Researcher: The target is the REDY-like protein HapK, from Caulobacteraceae: MATLFLTYKLKPETAPEVFEAWIRDSDYPAMRGLRRVASYVNYKATGLLMGEGKPSADHIEVFDIPDLAGFVAEDMPGGVVQAIMGQFMGYVDNPEFIIAEAVV

The starting antibody Fv, numbered sequentially along each chain, is: VH: QVQLVQSGGGLVQPGGSLRVSCAASGFPFGFFAMDWVRQAPGKGFEWVGRSTIQVQSFTTEYAASVRGRFTISRHTSEDLLYLELNTVKTEDTAVYFCARLFYFPIDDDDYTVAIDIWGQGTMVTVSS VL: DIQMTQSPSSVSASVGDRVIITCRASQGISSDLAWYQQKPGRAPRLLIYDASNLLSGVPSRFSGRGSGTEFTLTINSLQPEDFATYYCQQNYDSPWTFGGGTKVEIK

Backbone model:
Amino acid sequence: MATLFLTYKLKPETAPEVFEAWIRDSDYPAMRGLRRVASYVNYKATGLLMGEGKPSADHIEVFDIPDLAGFVAEDMPGGVVQAIMGQFMGYVDNPEFIIAEAVV
Amino acid sequence: QVQLVQSGGGLVQPGGSLRVSCAASGFPFGFFAMDWVRQAPGKGFEWVGRSTIQVQSFTTEYAASVRGRFTISRHTSEDLLYLELNTVKTEDTAVYFCARLFYFPIDDDDYTVAIDIWGQGTMVTVSS
Amino acid sequence: DIQMTQSPSSVSASVGDRVIITCRASQGISSDLAWYQQKPGRAPRLLIYDASNLLSGVPSRFSGRGSGTEFTLTINSLQPEDFATYYCQQNYDSPWTFGGGTKVEIK
């Protein structure tokens, strides 16, 4: 049982509303349509609970991917993920992809 | 800024060897498949080979004209793509371009792939 | 291997002219065709993918059409910066193959 987290900032030239429209219109349908993706939510960071300044990331993505090995072997090289990743890289800087599992 | 910056090349005798390098910047290097494409002087393009993505272990594919003589490899910590030309022939004389493959959506769940970014090219001259 | 044949091999034209370049595949390739522009001593630049889709940032005077075996690139009002060599390329089947190019020259 694996969870994939993404963190990143938007490029300076990326309009947040344009990126959010892309999430709704392209990213969500494509990624949620993959059989190995049980769920996906893109979180817009809106502030720090404590302290001054801005969060270190503009967005946090959470994917529930029960079959991570299958996702890596078959979905990541596939046209859906490749196309979404190519578009995504036009909007964001320094994305980090973190594999995690719940502490149960 | 997405860039592919090439280096290496030059003059080599038939039967010799040399390496052409391609430095990637501005994108996650291991996520994109990469091609080598060559252009003989005054001629069109010939696909040379491909390196797949990191999760596929950067497996390689070659054009028949170079298979067994050329080797594509990656140095992932430095974001470098290599083409090693071995046992070269005069017909290998060309400008060699590294190229990034990019997937474009074209309809619903349909996609195509093309080369969206090319390196500046590296001249390799095979002459006795 | 799929053979790609371009015509004409060259064309002399003036600024403002309409230029049409054709590309023929030796077998059906659906719409799996790209067009590239190359200026002397420079790397190619992608113009069109999937036969008719204009890459972002490419001027609207460029258009592509076709499917199956016959494809065209049209430059509707030639500009000074459009004098270059144009290549088609099929991505339908491995190995990817390119047309022989069409050089667009100043008349």

Modeller: All structures and binding effects here are computed rather than measured, and they may be mistaken.

Researcher: The first step is heavy F31→W/D109→Q, in CDR-H1 and CDR-H3. What happens?

Modeller: It is predicted to bind better and becomes the parent. Heavy F31 lay against target M76, Q82 and M85. Tryptophan keeps M85 and trades the others for F88, M89, P95 and F97, a hydrophobic patch that plausibly suits its larger ring. Heavy Q109 brushes target P29, A30, G33 and V80, whereas the aspartate had no lasting contact. Either mutation could contribute.

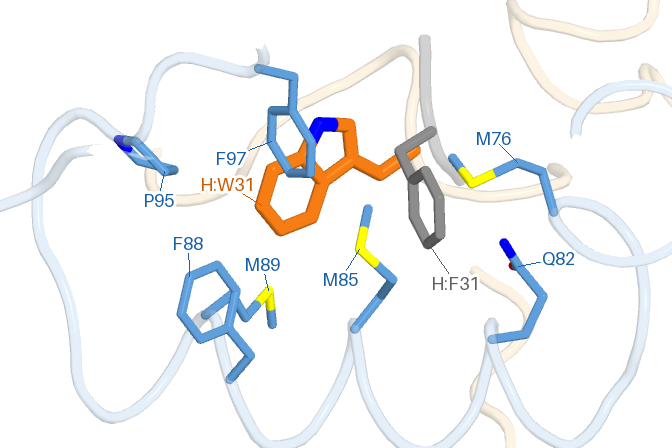
Heavy F31→W beside target M85, F88, M89, P95 and F97, with the old side chain gray, the new one orange and target residues blue. Throughout, dashed lines are the polar contacts of just the one model drawn; the discussion ignores those that don't recur across predictions.

Researcher: What about heavy Y103→H/F104→P, both in CDR-H3?

Modeller: That ranks far worse, so the parent stays. Heavy Y103 rested on the target helix at G79, Q82 and A83. In a shifted pose, histidine instead hydrogen-bonds to the backbone of P77 and G79. Proline loses heavy F104's faint touch on target A83, and heavy W31 leaves target F88, M89 and P95. The new hydrogen bonds apparently cannot repay the lost packing.

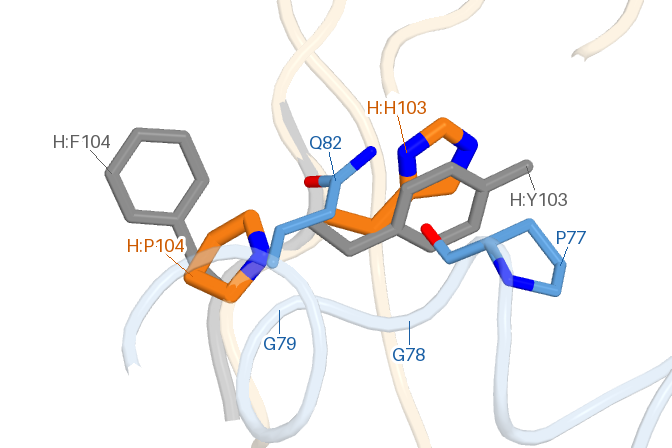
Heavy Y103→H/F104→P near target P77, G78, G79 and Q82, with the old binder laid onto the new pose.

Researcher: And heavy W31→T/Y103→H/Q109→I?

Modeller: This also ranks far worse and is dropped. The variant cannot be placed reliably, so its contacts are unknown. Threonine is probably too small to span the patch that heavy W31 covered, but the other mutations may share the blame.

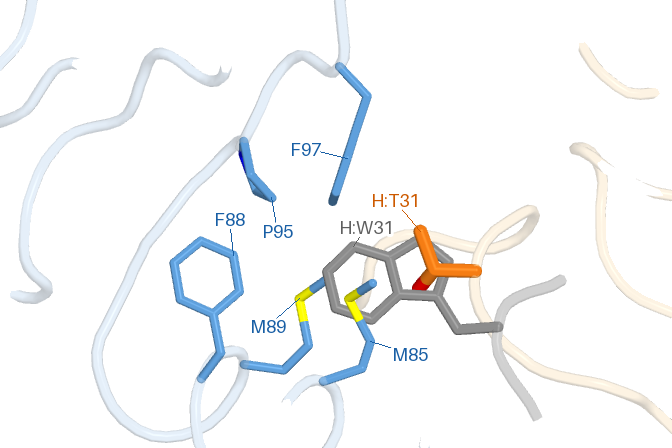
Heavy W31→T with target M85, F88, M89, P95 and F97.

Researcher: How does heavy D108→Y/Y111→L fare, further along CDR-H3?

Modeller: It is predicted to bind far worse and is set aside. In the parent, heavy D108 grazes target A30 and heavy Y111 lies against target G79. The variant has no trustworthy pose, so contacts cannot show whether adding one ring or removing the other is at fault.

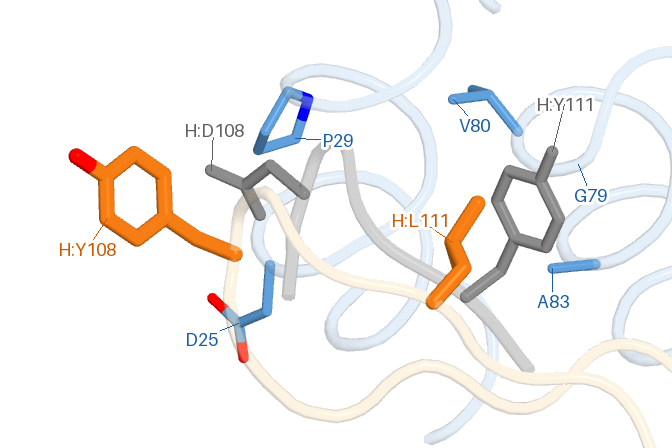
Heavy D108→Y/Y111→L near target P29, G79, V80 and A83.

Researcher: Suppose two phenylalanines become aliphatic, with heavy F32→M/F102→L in CDR-H1 and CDR-H3.

Modeller: The pair ranks worse, and the parent holds. Heavy M32 still meets target M89 and heavy L102 still meets target G86, but heavy W31 loses target F88. Flat rings may fit this helix face better and help seat the tryptophan.

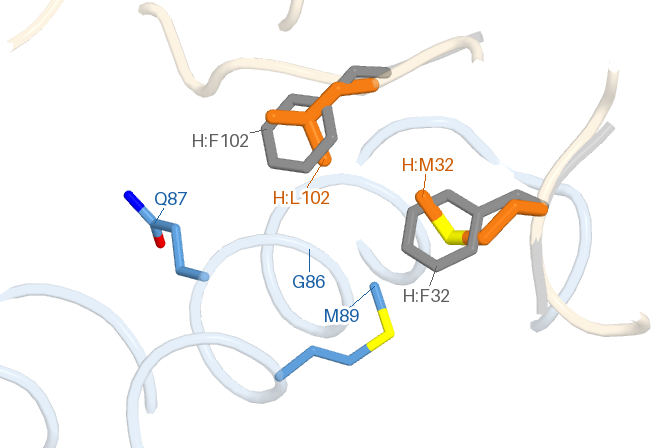
Heavy F32→M/F102→L beside target G86, Q87 and M89.

Researcher: What does heavy W31→F/Y111→G do?

Modeller: It ranks far worse and is discarded. No dependable pose emerges. The starting design had a defined interface with heavy F31, so I suspect the glycine, which removes the side chain covering target G79 and may loosen CDR-H3. This step cannot separate the two mutations, though.

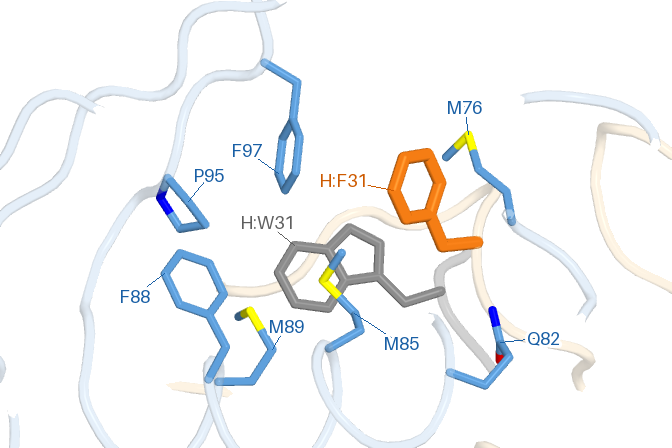
Heavy W31→F with target M76, Q82, M85, F88, M89, P95 and F97.

Researcher: Next is heavy V55→I/F104→I, in CDR-H2 and CDR-H3.

Modeller: The variant is predicted to bind worse, so neither is kept. Heavy I55 sits against target V72 and M76 as valine did, and heavy I104 skims target A83 as phenylalanine did. Heavy W31 again loses target F88, but the contacts otherwise explain little.

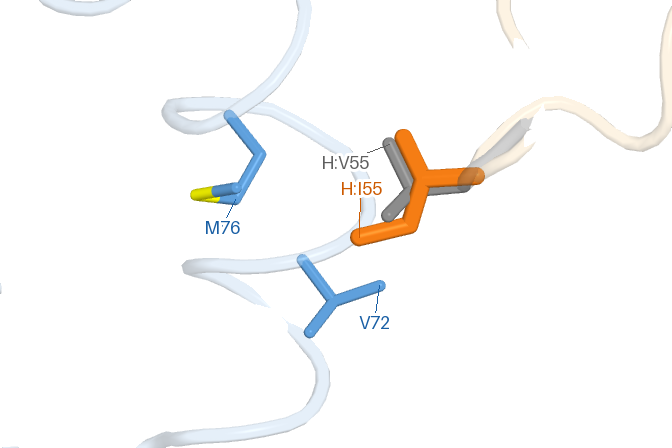
Heavy V55→I beside target V72 and M76.

Researcher: And within CDR-H1, heavy F27→I/W31→Y?

Modeller: It ranks worse than the parent, which stays. Isoleucine loses heavy F27's slight contact with target M89. Tyrosine retains target M85, M89 and F97 but misses F88 and P95, suggesting that a single ring covers this patch less fully than tryptophan's fused rings.

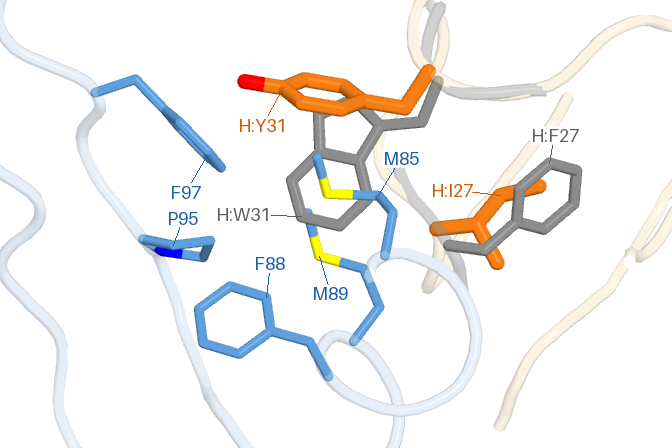
Heavy F27→I/W31→Y with target M85, F88, M89, P95 and F97.

Researcher: How about heavy F32→E/F102→I?

Modeller: Predicted binding is far worse, and the pair is dropped. Heavy 32 loses target M89, heavy 102 loses target G86, and heavy W31 slips off target F88. A charged glutamate is probably a poor neighbour for methionine, while isoleucine may lack the ring's reach.

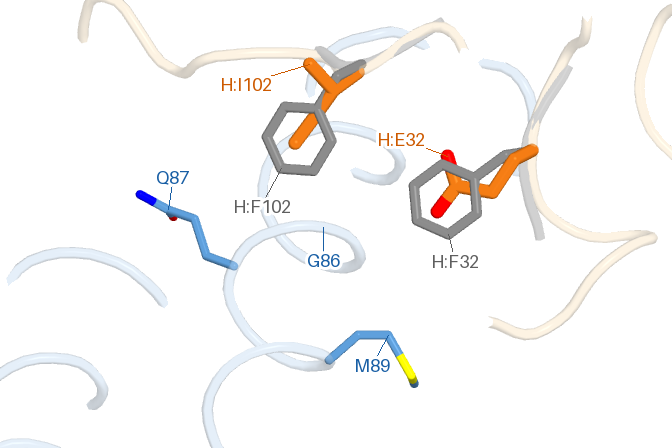
Heavy F32→E/F102→I near target G86, Q87 and M89.

Researcher: What comes of heavy P105→L/D108→V in CDR-H3?

Modeller: This is predicted to bind far better and becomes the parent. Heavy P105 touched target A83 and Q87, whereas leucine meets A83 and the hydrophobic I84. Heavy D108 only grazed target A30, but valine settles against P29 on that same helix. Heavy I53 also gains target Q82. Both new side chains seem suited to nonpolar surfaces, and removing the aspartate may avoid partly burying a charge. Their separate shares are unknown.

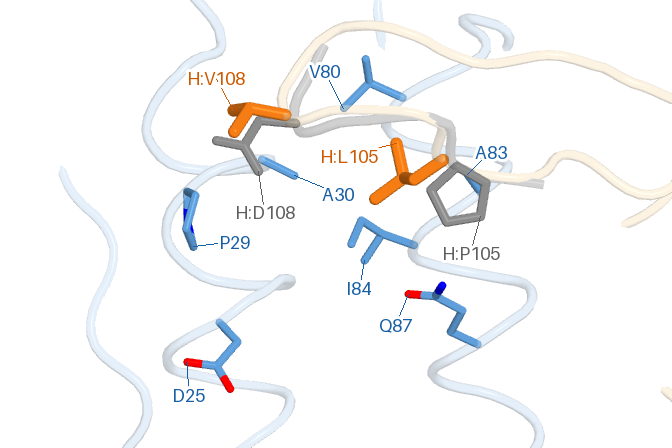
Heavy P105→L/D108→V among target P29, A30, A83, I84 and Q87.

Researcher: On that parent, what about heavy F102→E/Y103→N?

Modeller: It ranks far worse and goes no further. Glutamate makes only glancing contact with target Q82 and G86, where heavy F102 rested on G86. Asparagine keeps the tyrosine's partners, target G79, Q82 and A83, while heavy W31 loses target F88. Polar groups likely cover the exposed glycines and alanine less well than rings do.

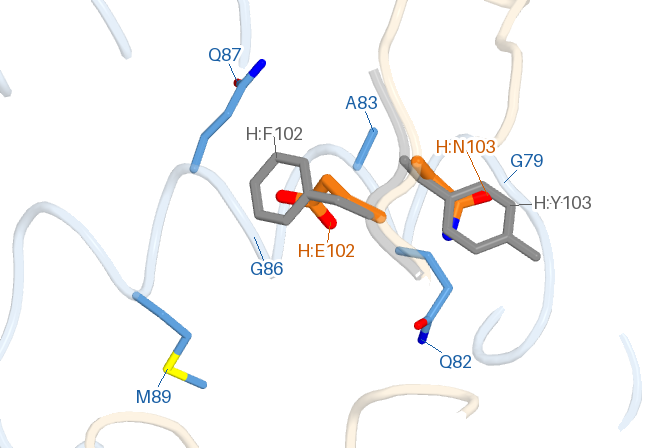
Heavy F102→E/Y103→N along target G79, Q82, A83 and G86.

Researcher: And heavy Y103→W/L105→W/Y111→G?

Modeller: The combination ranks far worse, leaving the parent unchanged. Its placement is too uncertain to read contacts from. The tryptophans might crowd the helix around target A83, where tyrosine and leucine fitted. Glycine at heavy 111 also featured in an earlier variant that could not be placed, so it is suspect too.

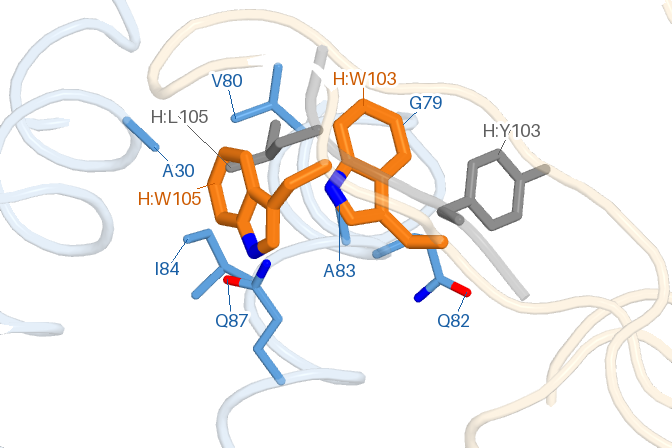
Heavy Y103→W/L105→W near target G79, Q82, A83 and I84, with the variant laid onto the earlier design's pose.

Researcher: What happens with heavy I53→F/V108→L, in CDR-H2 and CDR-H3?

Modeller: It is predicted to bind far worse and is not kept. Heavy 53 still meets target P77 and Q82, and heavy 108 still meets target P29, so the contacts do not explain the drop. Both replacements are larger, and one or both may fit awkwardly.

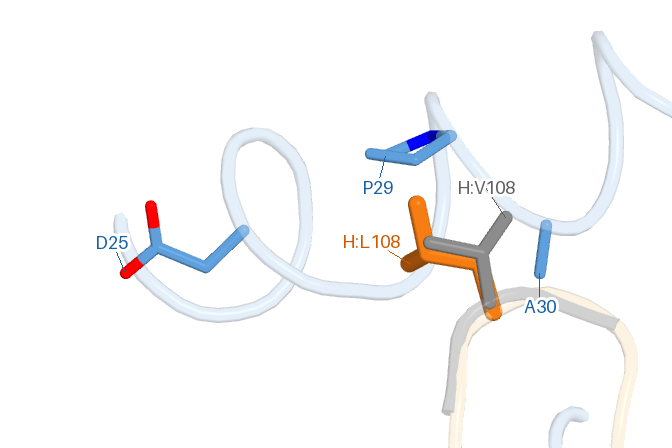
Heavy V108→L beside target D25, P29 and A30.

Researcher: How does heavy Y103→R/V108→S compare?

Modeller: It ranks far worse, so the parent remains. Arginine keeps target G79, Q82 and A83, serine keeps target P29, and heavy F32 even gains target G86. With no partner lost, I infer that chemistry matters: a charge and a hydroxyl now face largely nonpolar surfaces.

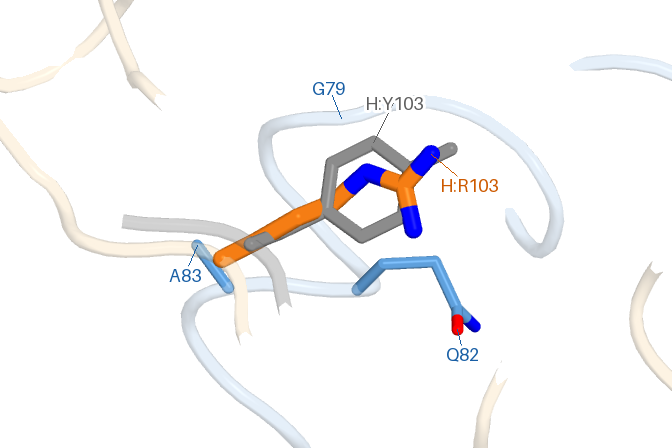
Heavy Y103→R against target G79, Q82 and A83.

Researcher: What about heavy W31→Y/R100→K/Y103→S?

Modeller: This ranks far worse and is set aside. Heavy Y31 gains a backbone hydrogen bond to target Q82 but gives up F88, M89 and P95. In CDR-H3, lysine loses heavy R100's marginal contact with target M89, and serine loses target G79. Heavy F32 picks up target G86, but that seems small compensation for shrinking two aromatic side chains.

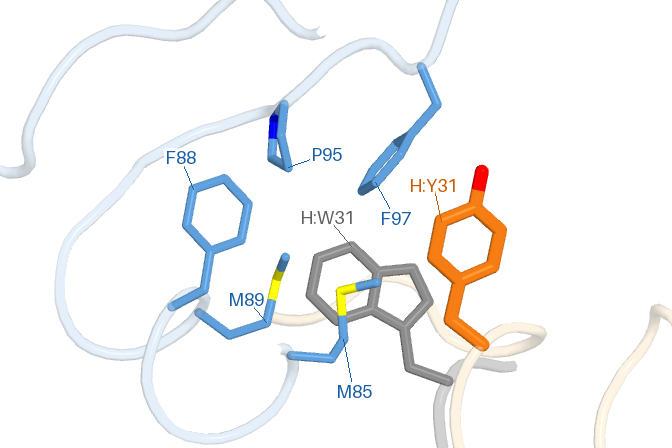
Heavy W31→Y with target M85, F88, M89, P95 and F97.

Researcher: And heavy F32→I/F102→S?

Modeller: The prediction is far worse binding, so the parent stands. Isoleucine leaves target M89 and just brushes Q82, while serine loses G86. Heavy W31 exchanges target F88, M89 and P95 for M76 and a backbone hydrogen bond to Q82, and heavy V55 gains target P77. This again suggests that the phenylalanines help hold the tryptophan on its patch.

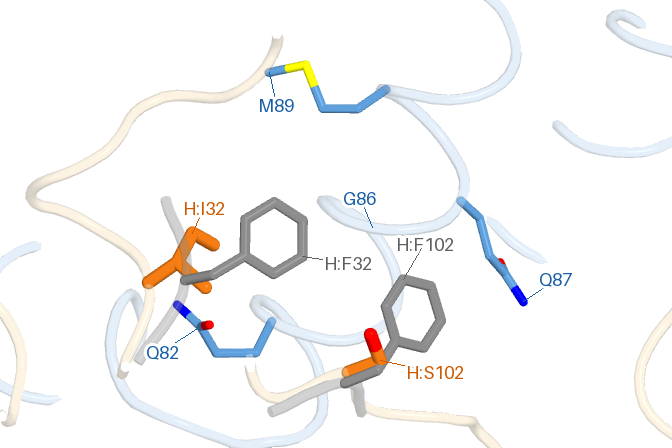
Heavy F32→I/F102→S near target Q82, G86, Q87 and M89.

Researcher: What about heavy R100→V/Y111→V together with light P95→L in CDR-L3?

Modeller: It is predicted to bind better and becomes the parent. Heavy V111 keeps target G79 and adds V80, so a ring is not essential there. Heavy V100 loses the arginine's faint touch on target M89, and light 95 stays off the target before and after, so any effect of theirs is probably indirect. Heavy W31 gains a backbone hydrogen bond to target Q82, and heavy F32 adds target M85 and G86. Heavy I53 loses target Q82, while heavy F102 moves from target G86 to M89. No single mutation can take the credit.

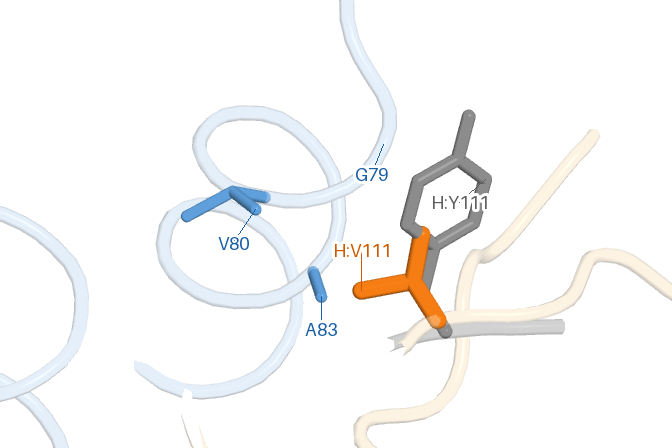
Heavy Y111→V beside target G79, V80 and A83.

Researcher: How does heavy I53→Y/F102→I/V111→T fare?

Modeller: It ranks far worse and is dropped. Heavy Y53 keeps target P77 but swaps the hydrophobic M76 for Q82. Heavy I102 only skims target M89, which phenylalanine lay against. Threonine keeps target G79 and V80 but brings a hydroxyl to that nonpolar spot. Each could weaken the packing.

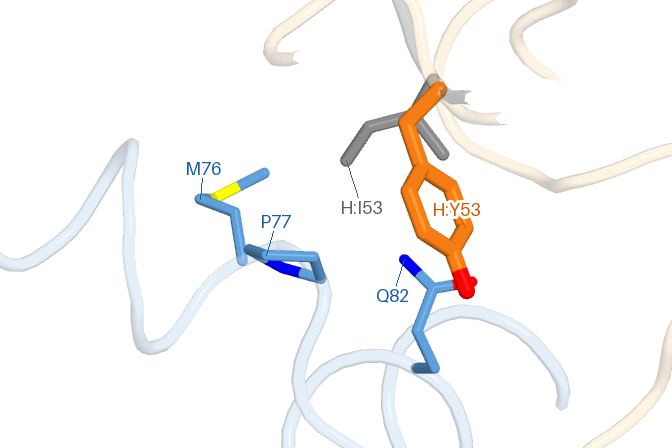
Heavy I53→Y near target M76, P77 and Q82.

Researcher: Which design comes out best overall?

Modeller: The current parent, carrying heavy F31→W/R100→V/P105→L/D108→V/D109→Q/Y111→V and light P95→L. It ranks far better than the start, and its interface is predicted with confidence.

Its sequence is: VH: QVQLVQSGGGLVQPGGSLRVSCAASGFPFGWFAMDWVRQAPGKGFEWVGRSTIQVQSFTTEYAASVRGRFTISRHTSEDLLYLELNTVKTEDTAVYFCAVLFYFLIDVQDVTVAIDIWGQGTMVTVSS VL: DIQMTQSPSSVSASVGDRVIITCRASQGISSDLAWYQQKPGRAPRLLIYDASNLLSGVPSRFSGRGSGTEFTLTINSLQPEDFATYYCQQNYDSLWTFGGGTKVEIK

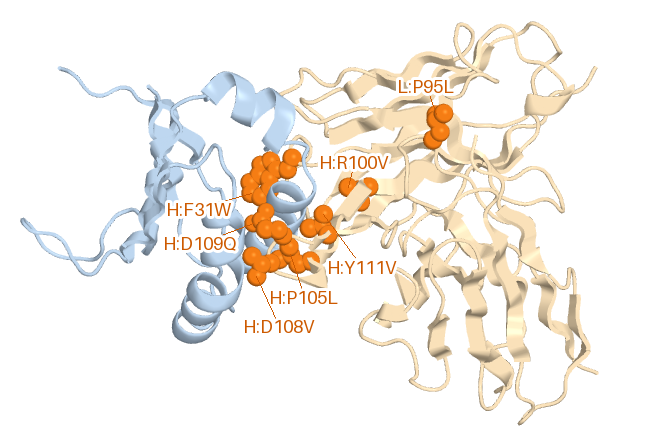
The whole final complex, with the target pale blue, the binder pale orange and side chains that differ from the start as orange spheres.

Researcher: So what does this target want from a binder?

Modeller: The predictions favor close, mostly hydrophobic coverage of the target helix from G79 to M89 and its surroundings, supplied by the heavy chain. Tryptophan at heavy 31 spans target M85, F88, M89, P95 and F97. Phenylalanines at heavy 32 and 102 join heavy F27 and P28 around target M89, and heavy Y103 covers target G79, Q82 and A83.

Around those rings, modest aliphatic side chains are favored: heavy I53 and V55 by target M76, heavy L105 on target A83, heavy V108 on target P29, and heavy V111 on target G79 and V80. Polar residues fit at the edges, with heavy Q56 by target P77 and heavy Q109 hydrogen-bonding to the backbone of target A30.

The predictions argue against smaller residues at heavy 31, replacing the rings at heavy 32, 102 or 103, extra bulk at heavy 53 or 108, glycine at heavy 111, and charged or small polar groups on the nonpolar contacts. Since every step changes several residues together, these single-position preferences remain inferences.